User: A tyrosine on one strand of the bacterial transcription factor NusG lies beside a pair of loop phenylalanines, and my 78-residue minibinder is modelled against that patch.

Target sequence: MARKWYAVRTYSGHENRVKKFIENEIAEGKLKDKIFNVLVPTEKVTVVKEGRKRSRVKAFFPGYILIEAEMDDEVKNFIRSVPSVVSFVGPKGNPVPLREDEVERFVGKGEEVGEVERVDVPFRVGDSVKVIDGPFADFSGIVQEVNSGKMKLKVMINIFGRKTPVELDFAQVEIEK

Starting binder: QRPPGPDEILTPEDLREYTRRAAEDLLREAEEARIPVSEEEIRRRTAEFISSRGGEVSAGLFELFASYLRDYLAARNQ

Co-folded model of the target and the binder:
Amino acid sequence: MARKWYAVRTYSGHENRVKKFIENEIAEGKLKDKIFNVLVPTEKVTVVKEGRKRSRVKAFFPGYILIEAEMDDEVKNFIRSVPSVVSFVGPKGNPVPLREDEVERFVGKGEEVGEVERVDVPFRVGDSVKVIDGPFADFSGIVQEVNSGKMKLKVMINIFGRKTPVELDFAQVEIEK
Amino acid sequence: QRPPGPDEILTPEDLREYTRRAAEDLLREAEEARIPVSEEEIRRRTAEFISSRGGEVSAGLFELFASYLRDYLAARNQ
């Protein structure tokens, strides 16, 4: 039977979940002779967030994945049963094939969707920080405590010659050098 | 932006351009006619765009273009 590519509509943001679910089922022996590839179309973008560049991998078609399969009723029923799959792309939810060269144009490098690199500014007790937001903006202080779970700091700041502890969010401070 | 020559393969950027322009036109026309955008209109606009590019596409890629426009229109009507 001819193996071809098909587009499948999923819930937006669930593309990798669906891909991994299908891949796990195939690894356990389900339809391994009929489903050959599952791809999430991606692109790499650079975004600027809080004055910093990040490299991010985005779904090129949010809510869509591509599968390479020898299509029959067994494959159709399986794919339709996968959590977060809405339908095949095609009339009345019936699969319609794409050409391989079309898939190559619409699929990036096959990288996973999400942030490829996250730029976090780790805070440690003793760090010198500057307050950039809130009523204490423009004051400098020394980190006394870090609560990573709540994303909060206790910072000792100098207000008119007096050391004053204040609780701030990570977003309200930056490392000072 | 220059149209591609005959036999050029449609790109993801073509899908995005198609979707934005087609949705704006279809929503404006539907408002003027006081009739919701129909599946037939979506498919006609998809066929017109593909034909204007001079290339051949698979039935699957045609359905993907139509499906993406359909989703975009649905999101605009929420």

How do they fit together?

Expert: Every structure and binding outcome here is a computational estimate, with no measurement behind it. The binder's third helix lays L64, S67, Y68 and D71 against that tyrosine, target Y64, while its first helix meets target F60 and F61. Each candidate is compared with the parent sequence, meaning the best design so far.

User: Binder I9 rests on target R105, and binder A59 grazes target V96 and P97. Is I9N+A59I predicted to improve on the parent sequence?

Expert: No, it is a large predicted step backward. No reliable pose emerges, so neither mutation can be singled out.

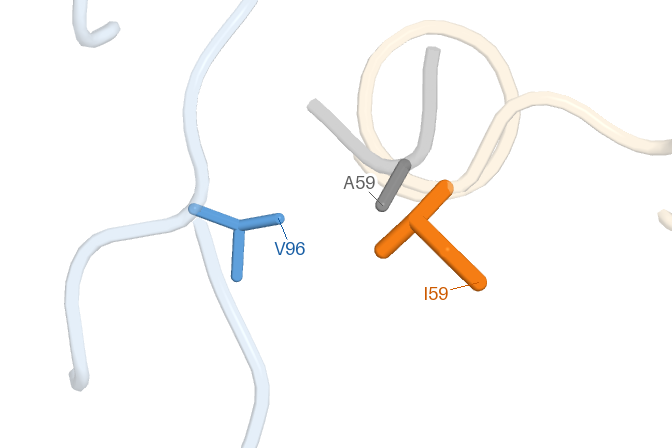
A59I overlaid on the parent pose near target V96, with the old side chain gray, the new one orange and the target blue. Each close-up shows one of several predicted models, with close polar atoms joined by dashes; only those that persist from model to model count as bonds in the text.

User: Binder L61 sits against target L98, E102 and F106, while binder D71 forms a salt bridge with target R9 and a hydrogen bond with target Y64. Does L61Q+D71M reduce affinity?

Expert: Yes, predicted affinity falls sharply, and the binder cannot be placed with confidence. Making a packing residue polar and removing a paired charge could both contribute.

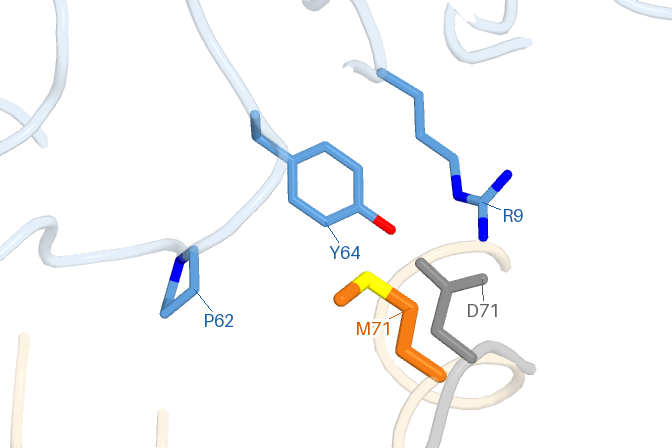
D71M overlaid on the parent pose, with target R9, P62 and Y64.

User: In the binder's first helix, P12 touches target F60 and F106, and R16 pairs with target E43 and leans on F60. Would dropping P12S+R16E mean missing a better binder?

Expert: Yes, it is predicted to bind better and becomes the parent sequence. Binder S12 hydrogen-bonds to target E43 through backbone and side chain and still meets F60, while binder E16 only brushes target K58. Binder L10 gains target F60, and binder F65 loses target F106. The new hydrogen bonds may outweigh the lost salt bridge, though neither mutation is tested alone.

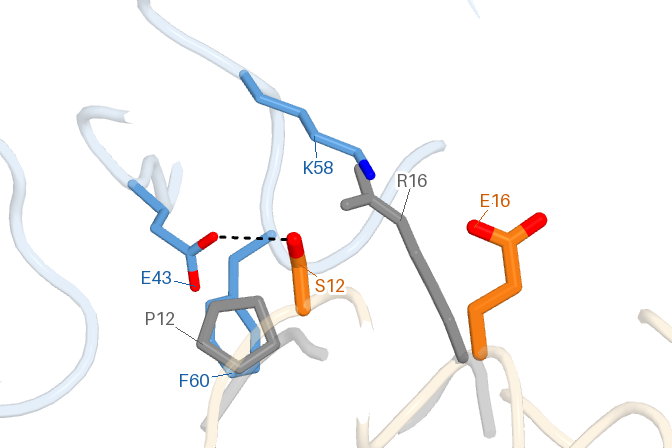
P12S+R16E with target E43, K58 and F60, the old binder overlaid on the new pose.

User: Binder loop residue E56 skims target R99, and binder F65 lies against target F61. Verdict on E56Q+F65V?

Expert: Detrimental, by prediction. Binder Q56 gains a backbone hydrogen bond to target R99, but V65 has no lasting contact, and binder L15 loses target F60. Valine is probably too short to reach the aromatic patch.

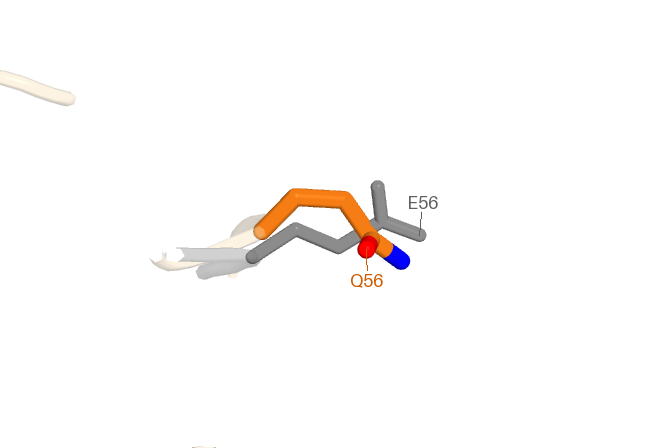
E56Q, with the old binder overlaid on the new pose.

User: Binder A59 lightly touches target V96 and P97; binder Y68 contacts target F61 and Y64, with a backbone hydrogen bond to the latter. Does A59V+Y68M tighten or loosen the modelled complex?

Expert: It loosens the modelled complex greatly. Binder V59 meets target V96 and M68 retains both aromatic partners, but the pose shifts. The binder's N-terminal loop finds new contacts, while S12 loses target E43 and L10 loses target F60. Valine's branching near the backbone may suit this helix poorly.

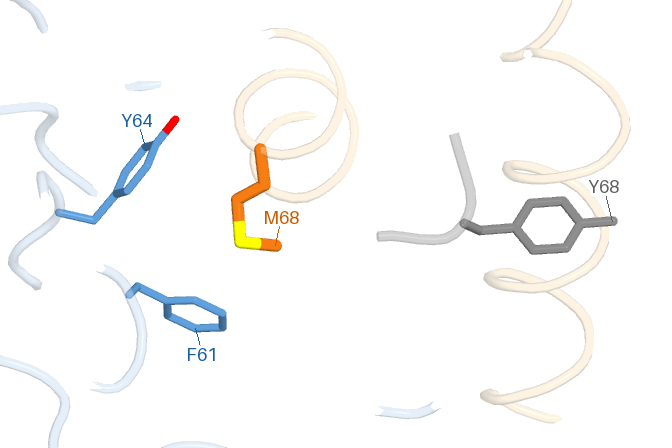
Y68M with target F61 and Y64, the old binder overlaid on the new pose.

User: Binder L15 covers target F60 and F61, and binder E63 lies along target G90 and P91. Is L15V+E63R a predicted improvement?

Expert: No, a predicted step backward. Binder V15 loses steady contact, R63 rests on target P91 and V96, and the pose shifts, again breaking the bonds to target E43. The shorter valine may leave the first helix less well anchored.

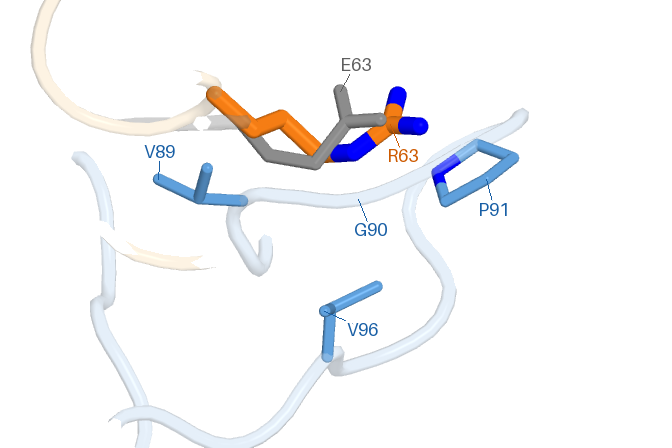
E63R with target V89, G90, P91 and V96.

User: Binder E56 grazes target R99, and binder L61 nestles among target L98, E102 and F106. Does E56N+L61F reduce affinity?

Expert: Yes, computed affinity drops steeply, with no dependable pose. Alongside the glutamine candidate, this hints that position 61 needs leucine's shape as well as its hydrophobicity, although both candidates carry a second mutation.

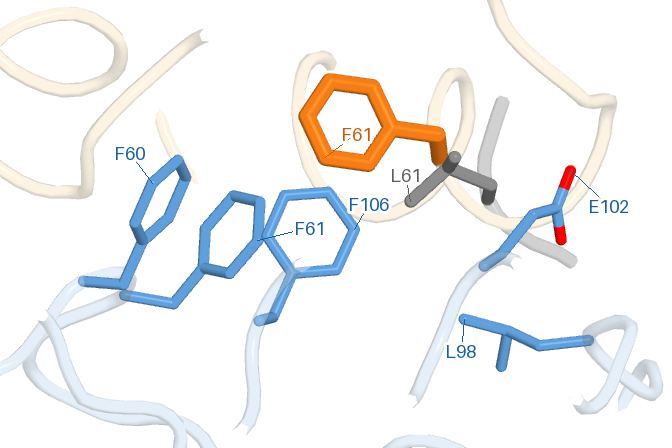
L61F overlaid on the parent pose, with target F60, F61, L98, E102 and F106.

User: Binder loop residues D7 and I9 have no stable target contact in the parent sequence. If I drop D7L+I9G, do I miss a better binder?

Expert: Yes, predicted binding improves, and both mutations carry forward. Binder L7 settles against target E102, R105 and F106, with a backbone hydrogen bond to R105, while binder L61 loses target F106. Leucine plausibly covers the ring and nonpolar side-chain stems of this target helix better than aspartate can. Binder G9 hardly touches target R105 but may help the loop bend.

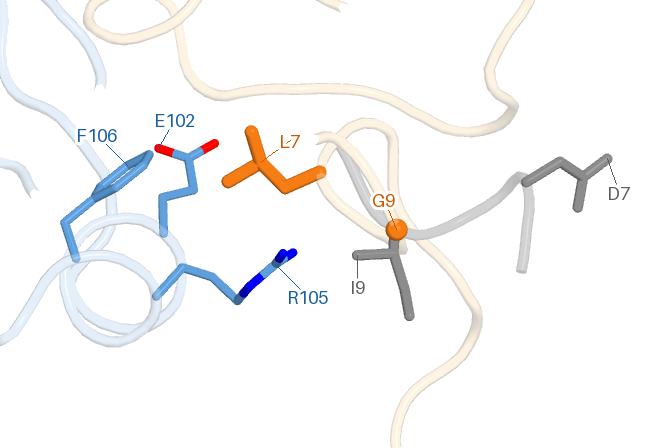
D7L+I9G with target E102, R105 and F106, the old binder overlaid on the new pose.

User: Binder E8 brushes target R105, and binder E63 rests on target G90, P91 and V96. Verdict on E8L+E63R?

Expert: Strongly detrimental in the prediction, with no trustworthy pose to inspect. Both candidates with E63R lose ground, which casts suspicion on arginine without isolating it.

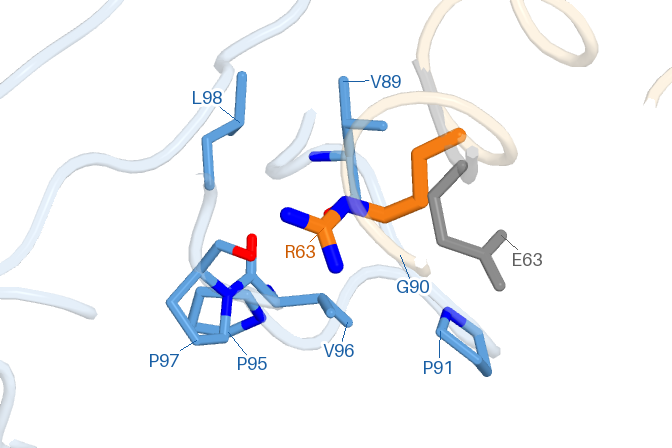
E63R overlaid on the parent pose, with target V89, G90, P91 and P95 through L98.

User: Next to binder E63, which touches target G90, P91 and V96, binder L64 fits among target A7, F61, Y64 and V89. Does E63F+L64V tighten or loosen the complex?

Expert: The modelled complex is far looser. Binder F63 keeps the same partners, but V64 no longer reaches target A7. The pose shifts, bringing in binder F49 and R53 and pulling L7 off the target helix. Valine may underfill the hollow, or the new ring may displace the binder.

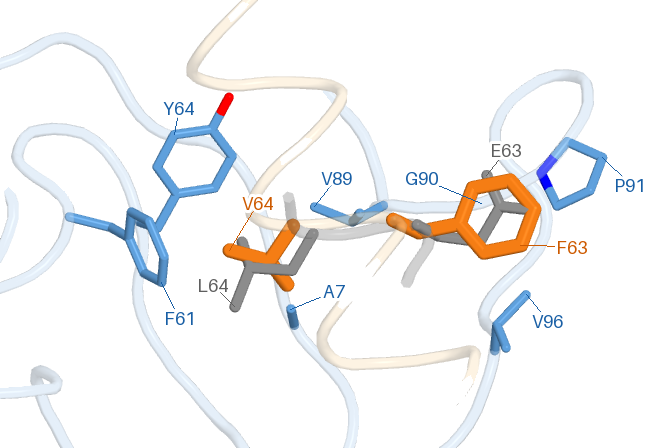
E63F+L64V with target A7, F61, Y64, V89, G90, P91 and V96.

User: Binder L15 meets target F60 and F61, and binder L64 meets target A7, F61, Y64 and V89. Is L15F+L64F expected to improve on the parent sequence?

Expert: No, it is an expected step backward. Binder F15 keeps only target F61, F64 loses target V89, and L7 loses target E102. Rigid rings seem to fit these spaces less well than leucine.

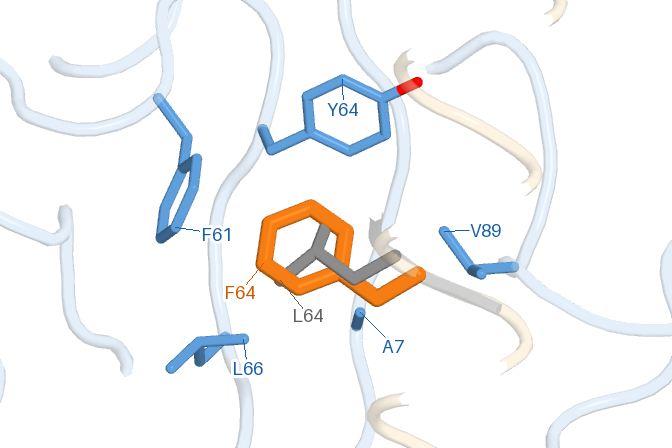
L64F with target A7, F61, Y64, L66 and V89.

User: Binder S12 hydrogen-bonds to target E43 and K58 and touches F60; binder S67 lies against target Y64 and hydrogen-bonds to it. Does S12R+S67I reduce affinity?

Expert: Yes, predicted affinity is much lower. Binder R12 keeps target F60 and the backbone bond to E43 and reaches target A59 and P62, but serine's side-chain bonds disappear. Binder I67 touches target Y64 without hydrogen bonding, and binder Y68 loses its backbone bond there. The added packing probably cannot replace well-placed small hydroxyls.

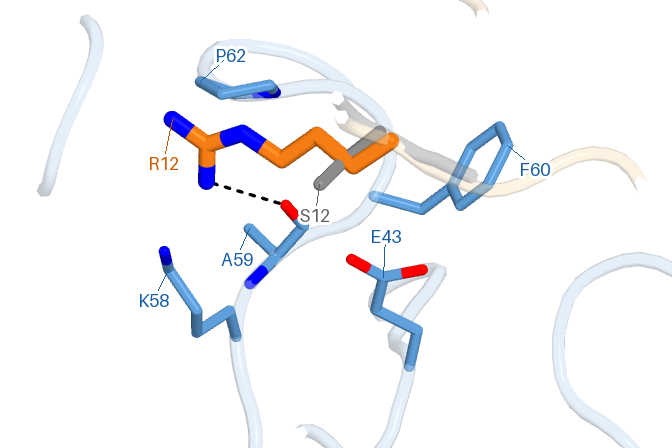
S12R with target E43, K58, A59, F60 and P62.

User: Binder L7 covers target E102, R105 and F106, and binder E63 covers target G90, P91 and V96. Would leaving out L7N+E63S cost me a better binder?

Expert: No, drop it; predicted binding declines severely. Binder N7 merely grazes target R105, S63 skims target V89, G90 and V96, and S12 loses its bond to target K58. These small polar residues likely give up packing in both regions.

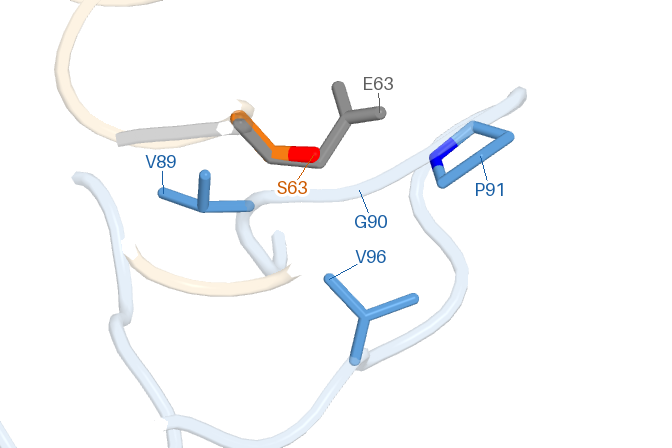
E63S with target V89, G90, P91 and V96.

User: Binder A59 brushes target V96 and P97, while binder Y68 contacts target F61, P62 and Y64. Verdict on A59M+Y68V?

Expert: Neutral in the prediction, so the parent sequence stays. Binder M59 rests on target V96, and V68 keeps target F61 and Y64 but loses P62 and the backbone bond. The ring at 68 appears dispensable, unless methionine offsets its loss.

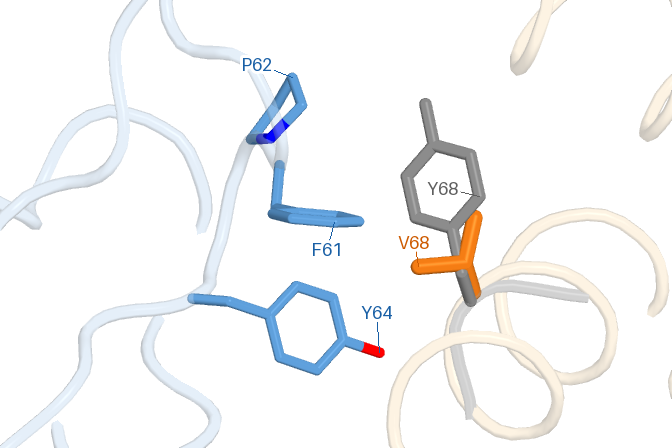
Y68V with target F61, P62 and Y64.

User: Binder E13 grazes target K58. Binder S58, in the loop before the third helix, touches target L98 and R99 and hydrogen-bonds to E102. Does E13S+S58N tighten or loosen the complex?

Expert: It loosens the modelled complex drastically, leaving no convincing pose. S58N is the likelier cause, since serine holds target E102 through both backbone and side chain, a geometry asparagine may not reproduce.

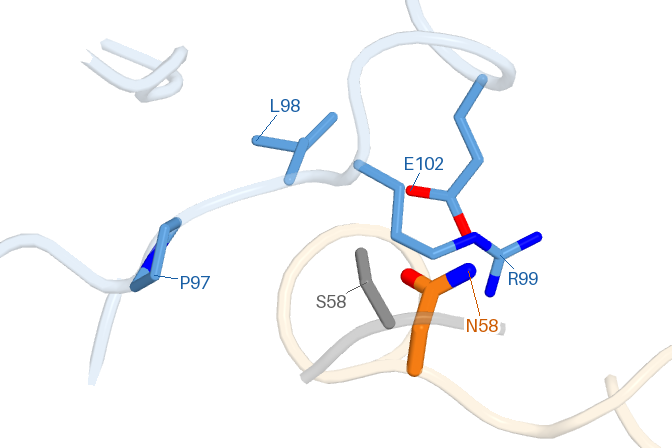
S58N overlaid on the parent pose, with target P97, L98, R99 and E102.

User: Binder L7 lies on target E102, R105 and F106, and binder E63 on target G90, P91 and V96. Is L7R+E63D a predicted improvement?

Expert: No, a predicted step backward. Binder R7 makes no steady contact, perhaps repelled by target R105, and D63 only skims its patch, suggesting that glutamate's length matters. Target K58 trades its bond to binder S12 for a salt bridge with binder E16.

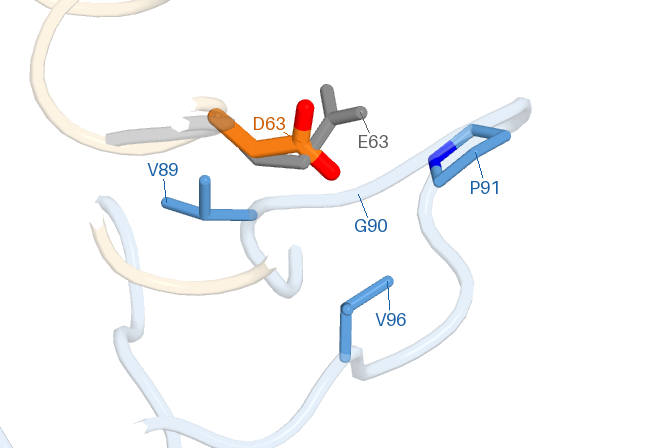
E63D with target V89, G90, P91 and V96.

User: Binder E31 in the first helix and L73 in the third make no lasting target contact. Does E31R+L73V reduce affinity?

Expert: No, predicted affinity increases, making this the parent sequence. Neither new residue steadily touches the target, so their contacts do not explain the gain. Elsewhere, binder L10 gains a backbone hydrogen bond to target R105, and S12 loses its bond to target K58. Binder E16 bonds to the backbone of target G134 but approaches the like-charged D133.

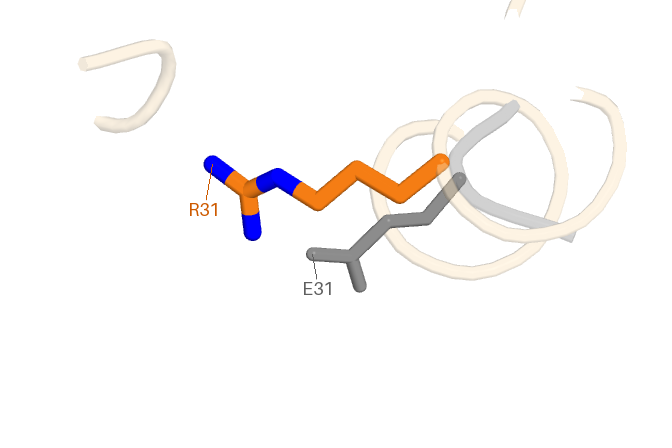
E31R, with the old binder overlaid on the new pose.

User: Binder A59 skims target V96 and P97, and A74, in the same helix, has no steady contact. Would dropping A59K+A74L mean missing a better binder?

Expert: No, it is predicted to bind about the same, and the parent sequence stays. Binder K59 still just grazes those residues and L74 finds no partner, though E16 loses its bond to target G134. Both positions seem peripheral enough to accept these side chains.

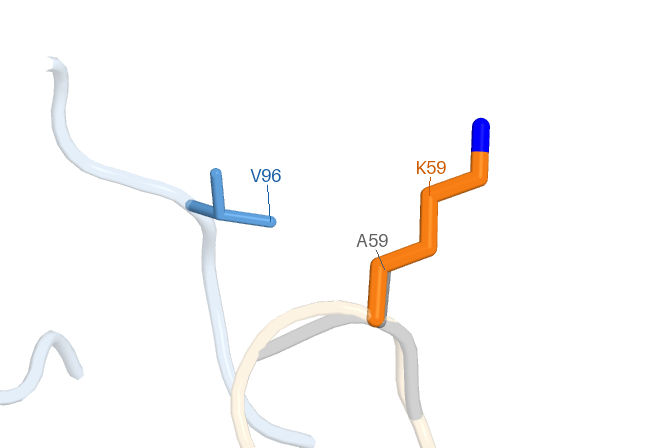
A59K with target V96.

User: Which design comes out best overall?

Expert: It is P12S+R16E+D7L+I9G+E31R+L73V, predicted to bind far better than the start, with a confidently modelled interface.

Final binder: QRPPGPLEGLTSEDLEEYTRRAAEDLLREAREARIPVSEEEIRRRTAEFISSRGGEVSAGLFELFASYLRDYVAARNQ

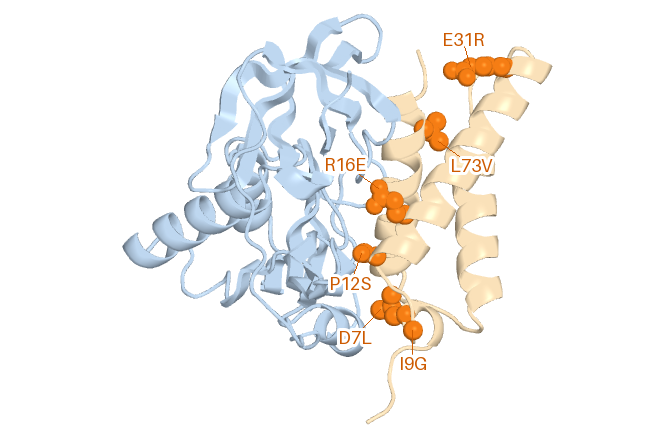
The final complex, with the target pale blue, the binder pale orange and side chains that differ from the start as orange spheres.

User: What does this target want from a binder?

Expert: The predictions favor leucines on its nonpolar surfaces: binder L7 on target E102, R105 and F106, L15 on target F60 and F61, L61 on target L98 and E102, and L64 among target A7, F61 and Y64. Binder F65 adds a ring against target F61, and E63 has the reach to cover target G90, P91 and V96.

Around that core, they favor serines at binder 12, 58 and 67, hydrogen-bonding to target E43, E102 and Y64 respectively. The final model also pairs binder D71 with target R9, joins the backbones of binder G60 and target P97, and lays binder Y72, A75 and R76 along target G134 through D138.

Because the mutations come in pairs, each preference is an inference. Binder 68 and 74 appear to allow some change, and 59 accepts methionine or lysine, whereas candidates with valine or isoleucine there fare badly. The predictions argue against polar residues at 7, replacing the leucines at 15, 61 and 64, shrinking F65, enlarging the bonding serines, and exchanging E63 for a shorter, aromatic or positive side chain.